# A nanobody against the helical face of a CRM domain

A phenylalanine near the end of a helix, with a histidine beside it, marked the site studied here. The target was a CRM domain-containing protein from an endosymbiont of Galathealinum brachiosum, and the binder was a nanobody. Every structure and outcome described here was computed, and none was measured.

Target sequence: MPLSKPQMKHLVSLTHNLKAVIMIGQNGLTENILKELEIALDFHELVKIKIASGDKGTLNQIIEQLIHKTSAEKVKAIGKTLTLFRRNTQKPKIDLPKR

Starting nanobody: QVQLVETGGGLVQAGGSLRLSCVASGGTFEIYNMGWFRQAPGKERDFVAGINLRRGSTYYQDSVKGRFTISRDNAKNTVYLQMNSLKPEDTAVYYCKALIKDYSNPLVGQAVWGRGTLVTVSS

Predicted complex (target, then binder):
């Protein structure tokens, strides 16, 4: 189910407290980094990622790959930092406002 | 303040084995994922092995599959890396990484790193 505008606004407000748990370096997005991200998304739902890739074109391609492979929603992307949200319907973690 | 301490590094001949340990201590936290990374001189820190502590599933870099085994001690916040059939290219500083939930700030996930333990594999 897509996030409503109030729900997205709530998630954005939470991003300032987050620390990056995943770092994507010069080797780019690997299958093992993706497995780690899947675990973090299932556990936290809202996950901050630092992408230390060289140029903006490569950065944007990595962001697109992450969203596509995880089916997560982009909450915030500033500089080399990306925050993703994916609802864990089995064990929800973050209280979202009503739609 | 969560700390990770690695032990078990050393010098070993090719074909030999080592067992690394990573002990987590300090603070009030839940560890839900642990992994091993390694860094050879002049190179980026690279993934080796990981374990999802909630499900028990493990995952490995292709180059170490079948040679390295990650495991945990259920009674402790401890994770092991059994390294068999070691090769000179396995020479690196090995770092433990934990993904944690801090119970005092439960929305904040954190990555915590150890200080590393040197593994040297000679031919």
């Amino acid at each position: 189910m897509p996030l409503s505008k109030p729900q997205m606004k709530h998630l954005v407000s939470l991003t300032h407290n987050l620390k990056a748990v995943i770092m994507i370096g010069q080797n780019g997005l690997t299958e093992n980094i993706l497995k780690e991200l899947e675990i973090a998304l299932d556990f936290h739902e809202l996950v901050k990622i630092k992408i230390a890739s060289g140029d903006k074109g490569t950065l944007n391609q990595i962001i697109e790959q992450l969203i596509h492979k995880t089916s997560a929603e982009k909450v915030k992307a500033i500089g080399k930092t990306l925050t993703l949200f994916r609802r864990n319907t089995q064990k929800p973690k973050i209280d979202l406002p009503k739609r | 303040q969560v700390q990770l301490v690695e032990t078990g590094g050393g010098l070993v001949q090719a074909g030999g084995s080592l067992r690394l340990s990573c002990v987590a201590s300090g603070g009030t936290f839940e560890i839900y994922n642990m992994g091993w990374f390694r860094q050879a001189p002049g190179k980026e820190r690279d993934f080796v092995a990981g374990i999802n502590l909630r499900r028990g599933s493990t995952y490995y870099q292709d180059s170490v599959k079948g040679r390295f085994t990650i495991s945990r001690d259920n009674a402790k916040n401890t994770v092991y890396l059994q390294m068999n059939s070691l090769k000179p290219e396995d020479t690196a500083v090995y770092y433990c990484k934990a993904l944690i939930k801090d119970y005092s700030n439960p929305l904040v996930g954190q990555a915590v790193w150890g200080r590393g333990t040197l593994v040297t594999v000679s031919s």

Residues were numbered sequentially along each chain, without an antibody numbering scheme. The target's helix presented N32, K35, E36, I39, A40, F43 and H44, while V21 lay on a nearby loop. Each trial mutated the working design, the best nanobody up to that point.

## The helix face and the neighboring loop

Trial 1 made the change L99Y/V108I in CDR3, and the predicted outcome was a steep decline in binding. The binder's L99 had rested against target V21 and E36, and its V108 against target K19. The variant had no reliable pose. Tyrosine may have been too large for the leucine's space, but the two mutations were not separated.

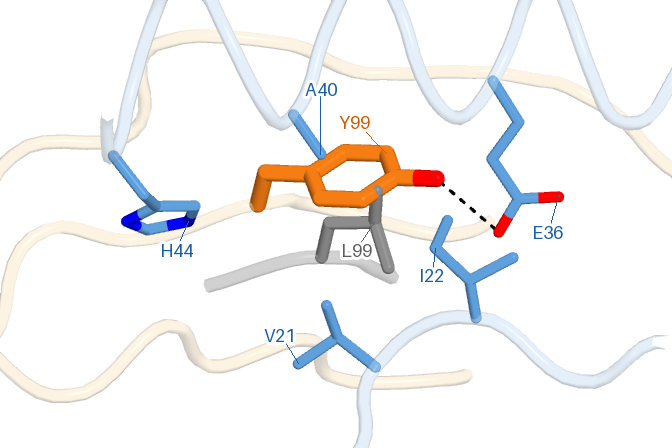
L99Y near target V21, E36 and H44, with the old side chain in gray, the new one in orange and target residues in blue. Each close-up shows one of several predicted models, with close polar atoms joined by dashes; the text follows the consensus of the predictions, so the two can differ.

In trial 2, N33M in CDR1 likely gave a far poorer binder than the working design. The asparagine had lain against target I39, and with methionine the complex could not be modelled confidently. A hydrophobic neighbor was apparently not enough to make a longer, nonpolar side chain welcome.

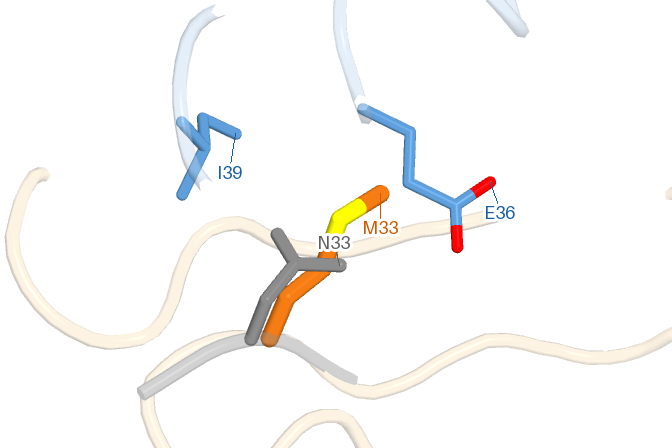
N33M beside target E36 and I39.

By the model's reckoning, the N33S/N52P variant of trial 3 was a much weaker binder. Both asparagines had touched target I39, and no convincing arrangement survived their replacement. Serine shortened one side chain while proline constrained the CDR2 backbone, and either could have been responsible.

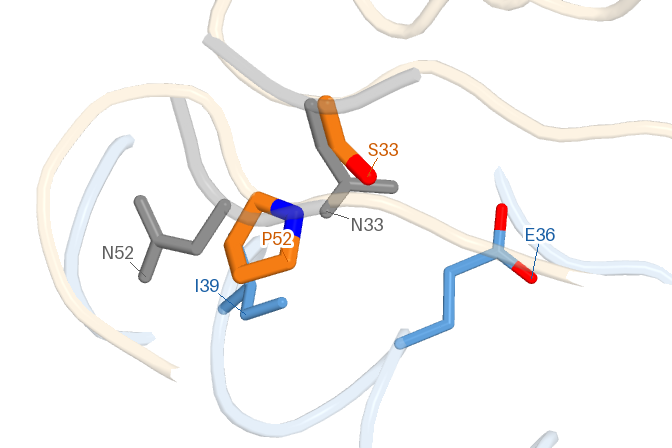
N33S/N52P near target E36 and I39.

With G109E in CDR3, in trial 4, engagement with the target likely faded sharply. The glycine had only grazed target K19, V21 and H44, and the variant's placement was uncertain. A long, charged side chain plausibly fitted badly in that gap.

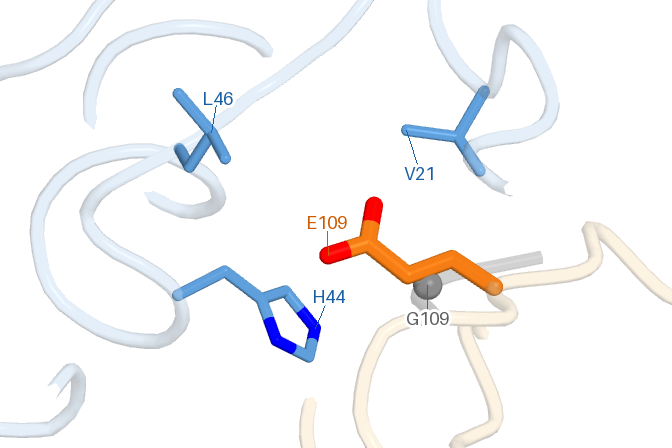
G109E among target V21, H44 and L46.

Trial 5 introduced N52V/A111I, and predicted binding fell heavily. The binder's N52 had met target I39, and its A111, in CDR3, had met target V21. Branched hydrophobic residues might have seemed natural partners for both, yet no dependable pose emerged to show which one interfered.

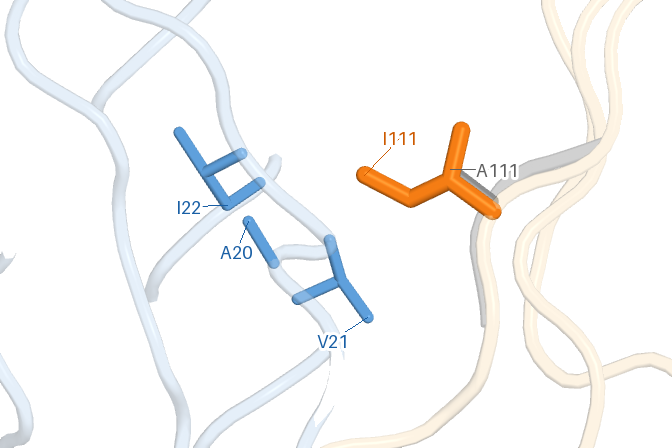
A111I near target A20, V21 and I22, with the variant laid onto the earlier design's pose.

Y32F/G109K, in trial 6, was likely far inferior to the working design. The binder's Y32, in CDR1, had covered target I39, A40, F43 and H44 and hydrogen-bonded to H44. Phenylalanine removed its hydroxyl, while lysine put a long chain in place of the glycine. The pose became unreliable, and the hydroxyl's own value remained unknown.

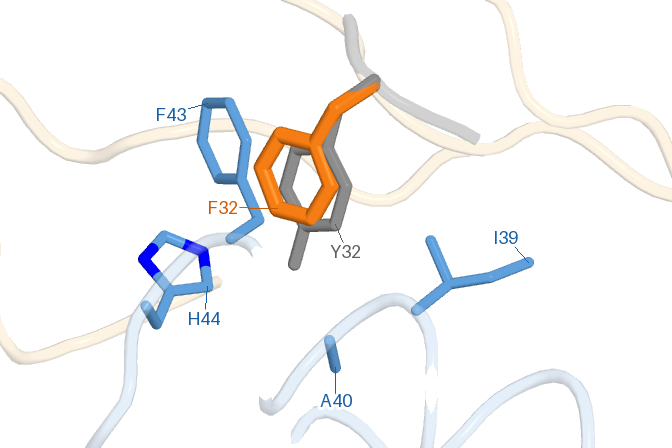
Y32F beside target I39, F43 and H44, superimposed on the earlier design's pose.

The model judged N52I/Y59Q, in trial 7, a much weaker binder and could not place it with confidence. The binder's N52 had touched target I39, and its Y59, also in CDR2, had lain along target K35 and I39. Losing that broad ring was one possible cause, and a branched residue at 52 another.

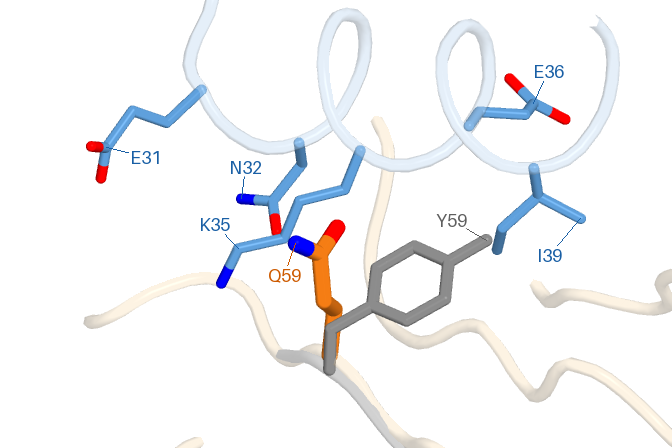
Y59Q near target N32, K35 and I39, overlaid on the earlier design's pose.

In trial 8, the Y32V/A111W variant's predicted hold on the target loosened greatly. Valine could offer neither the tyrosine's reach across the target helix nor its hydrogen bond to H44, and tryptophan added bulk opposite target V21. No trustworthy pose remained from which to divide the blame.

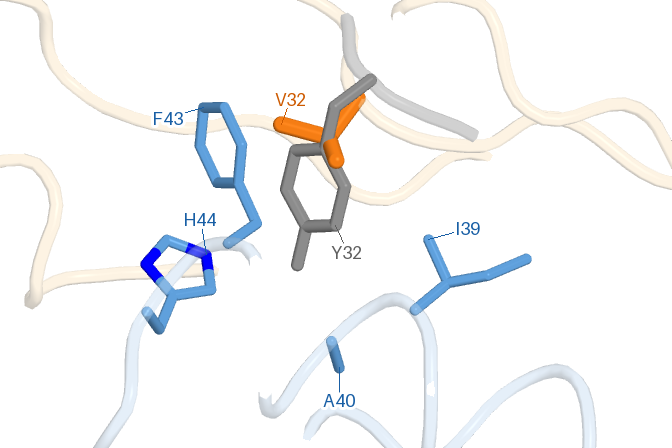
Y32V opposite target I39, F43 and H44, shown on the earlier design's pose.

Trial 9 made the single change A111W, and the computed outcome was a large decline. Tryptophan alone was thus enough to leave the pose in doubt. The alanine's methyl group had sat against target V21, probably with too little room for an indole ring.

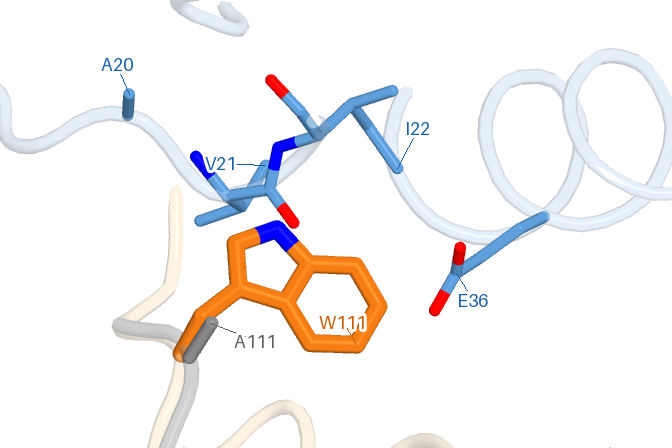
A111W near target V21, I22 and E36, laid onto the earlier design's pose.

G109L, in trial 10, likely made a far poorer binder, with no well-defined complex. Leucine brought no charge to the gap by target V21 and H44, yet fared as badly as glutamate. Size therefore seemed the likelier obstacle.

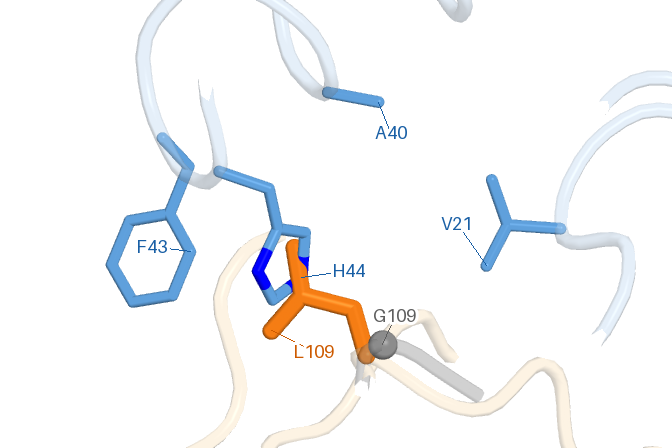
G109L among target V21, F43 and H44, superimposed on the earlier design's pose.

As modelled, L99V/A111S in trial 11 bound much more weakly, and its position was unresolved. Both original residues had touched target V21, and the leucine had also reached target E36. Shortening one and making the other polar may have eroded a shared nonpolar contact.

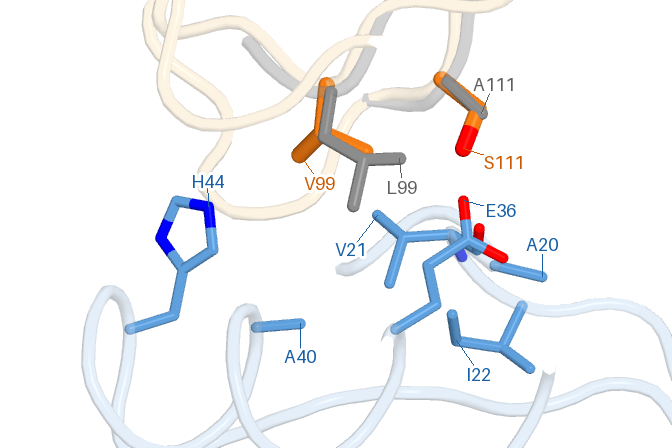
L99V/A111S around target V21 and E36, overlaid on the earlier design's pose.

With Y59I in trial 12, engagement likely dropped steeply, and no credible pose was found. Isoleucine kept hydrophobic character but lacked the flat ring that had spanned target K35 and I39, suggesting that shape and reach mattered. The starting nanobody remained the working design.

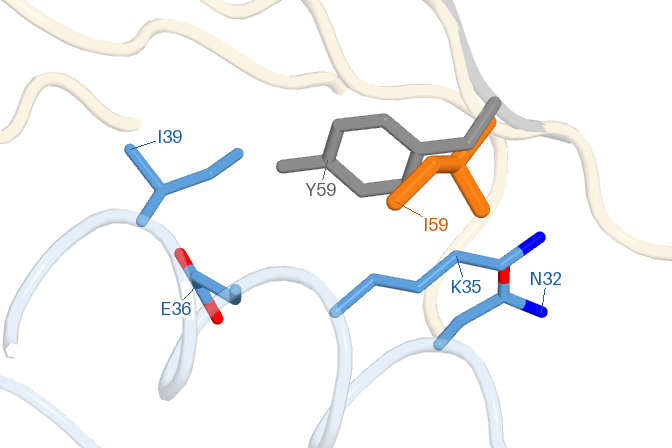
Y59I beside target N32, K35 and I39, shown on the earlier design's pose.

## The surface around F43 and H44

Trial 13 made the change E30I/L107I, and the predicted outcome was an improvement. In CDR1, the glutamate had leaned on target F43, whereas the isoleucine only brushed it. In CDR3, I107 kept the leucine's contact with target L14, and the binder's Q110 gained a hydrogen bond to target K19. Removing a charge beside an aromatic ring may have helped, but the contacts did not settle the cause. Both mutations entered the working design.

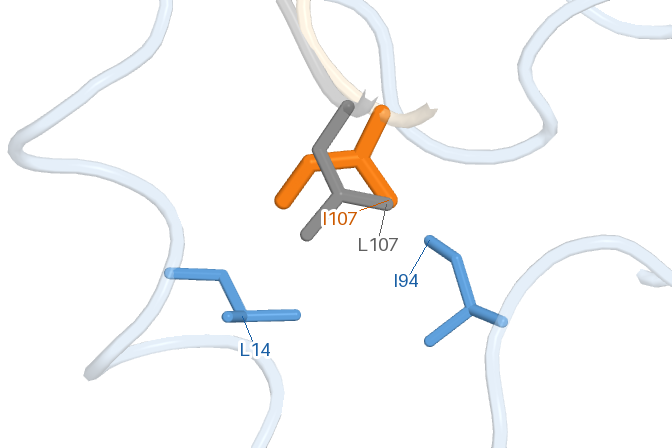
L107I near target L14 and I94.

G109A, in trial 14, likely gave a better binder than the working design and was retained. Where glycine had scarcely reached target V21 and H44, alanine's methyl group settled against both. The binder's V108 gained contact with target L18, although its Q110 lost contact with target K19, hydrogen bond included. The gap apparently had room for a methyl group but not for the larger side chains tried earlier.

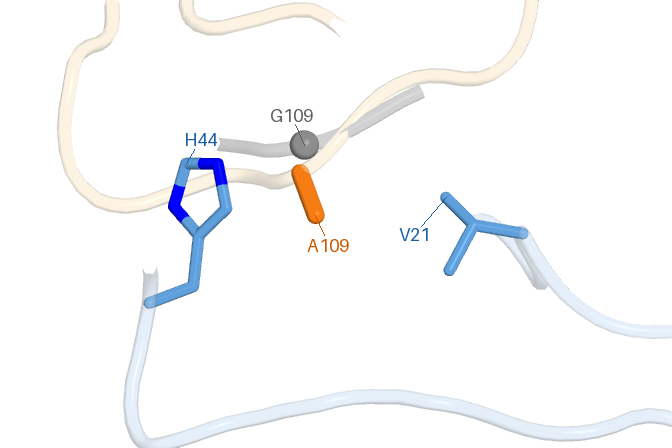
G109A between target V21 and H44.

By the model's reckoning, I107N in trial 15 bound far more weakly. In the current working design, I107 rested on target I94, and its backbone hydrogen-bonded to target H44. Asparagine kept neither interaction and only skimmed target L18, while the binder's V108 lost its own contact with L18. The hydrophobic side chain had probably helped hold this stretch of CDR3 in place.

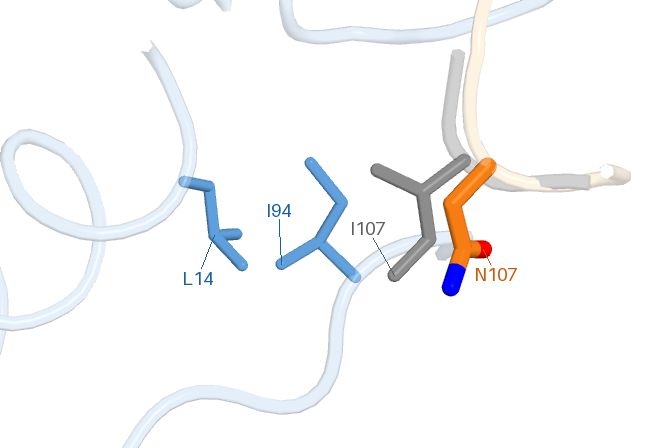
I107N near target L14 and I94.

In trial 16, engagement likely faded drastically with I30E/A109R, and the pose became uncertain. Glutamate returned to a position at the edge of target F43, while arginine replaced the methyl group lodged against target V21 and H44. Because the starting nanobody had tolerated E30, crowding by arginine was the stronger suspect, though it was not tested alone.

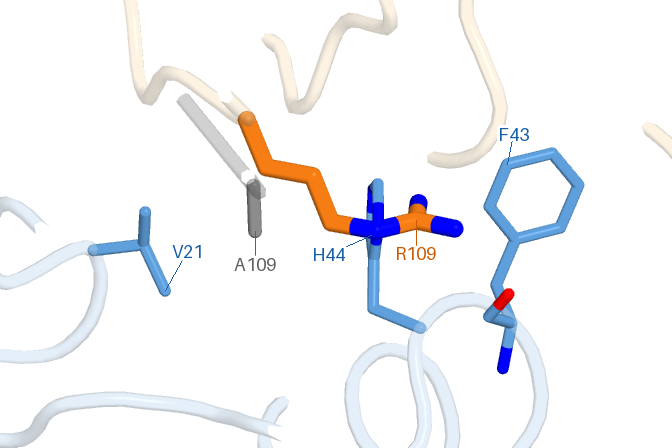
A109R among target V21, F43 and H44, laid onto the earlier design's pose.

Trial 17 introduced N52D/K101Q, and predicted binding improved. Aspartate stayed against target I39, and glutamine, in CDR3, kept the lysine's contacts with target F43 and H44. The binder's I30 closed onto F43, while its Y32 lost contact with target A40. Aspartate preserved asparagine's shape, and a neutral glutamine may have suited the rings better than lysine, but neither could be credited separately. Both were carried forward.

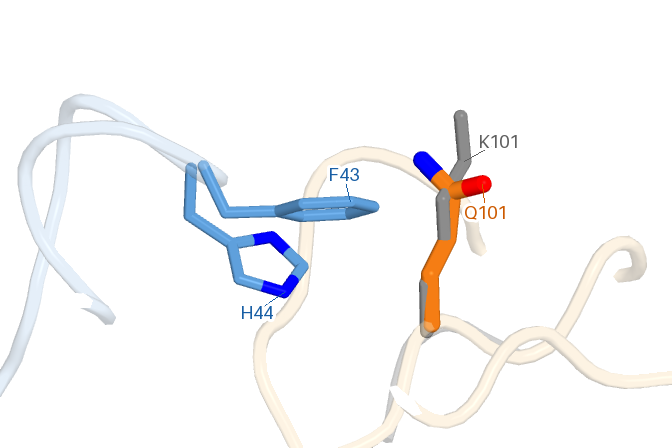
K101Q against target F43 and H44.

Q101D, in trial 18, likely produced a far poorer binder than the working design. Aspartate still touched target F43 and H44 and even formed a salt bridge with target K93, but the binder's I30 lost its contact with F43. A short, charged side chain may have sat less comfortably against the rings, at a cost the salt bridge did not repay.

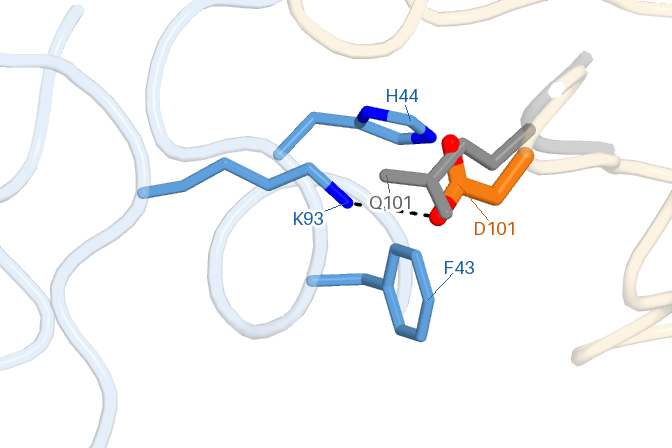
Q101D near target F43, H44 and K93.

## The assembled interface

The best design overall came from trial 17 and carried E30I/N52D/K101Q/L107I/G109A. It was predicted to bind far better than the starting nanobody, with a confidently modelled interface.

Final nanobody: QVQLVETGGGLVQAGGSLRLSCVASGGTFIIYNMGWFRQAPGKERDFVAGIDLRRGSTYYQDSVKGRFTISRDNAKNTVYLQMNSLKPEDTAVYYCKALIQDYSNPIVAQAVWGRGTLVTVSS

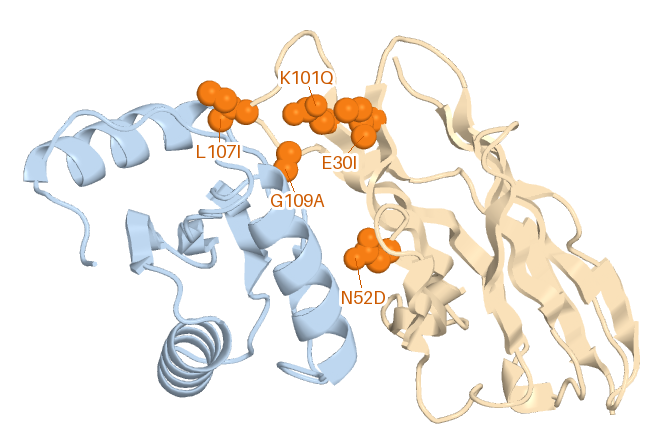
The final complex, with the target in pale blue, the binder in pale orange and the side chains that differ from the start as orange spheres.

On the target's helix, the predictions favored close coverage of I39, F43 and H44. The binder supplied it through tyrosines at 32 and 59, short polar residues at 33 and 52, isoleucine at 30 and a neutral glutamine at 101. The support for I30, D52 and the replacement of K101 came from paired mutations.

Along CDR3, the predictions favored alanine at 109 and 111 against target V21, and a hydrophobic residue at 107 near target I94. The binder's L99 stayed against target E36. Its K97, which formed a salt bridge with E36 and a hydrogen bond to the backbone of V21, was never varied, nor were framework E44 and F47, which met target Q26 and N32 respectively.

The predictions argued against bulky residues at binder positions 109 and 111, methionine at 33, isoleucine at 59, asparagine at 107 and aspartate at 101. On this surface they favored modest adjustments of fit over added bulk, and a new salt bridge was no guarantee of a gain.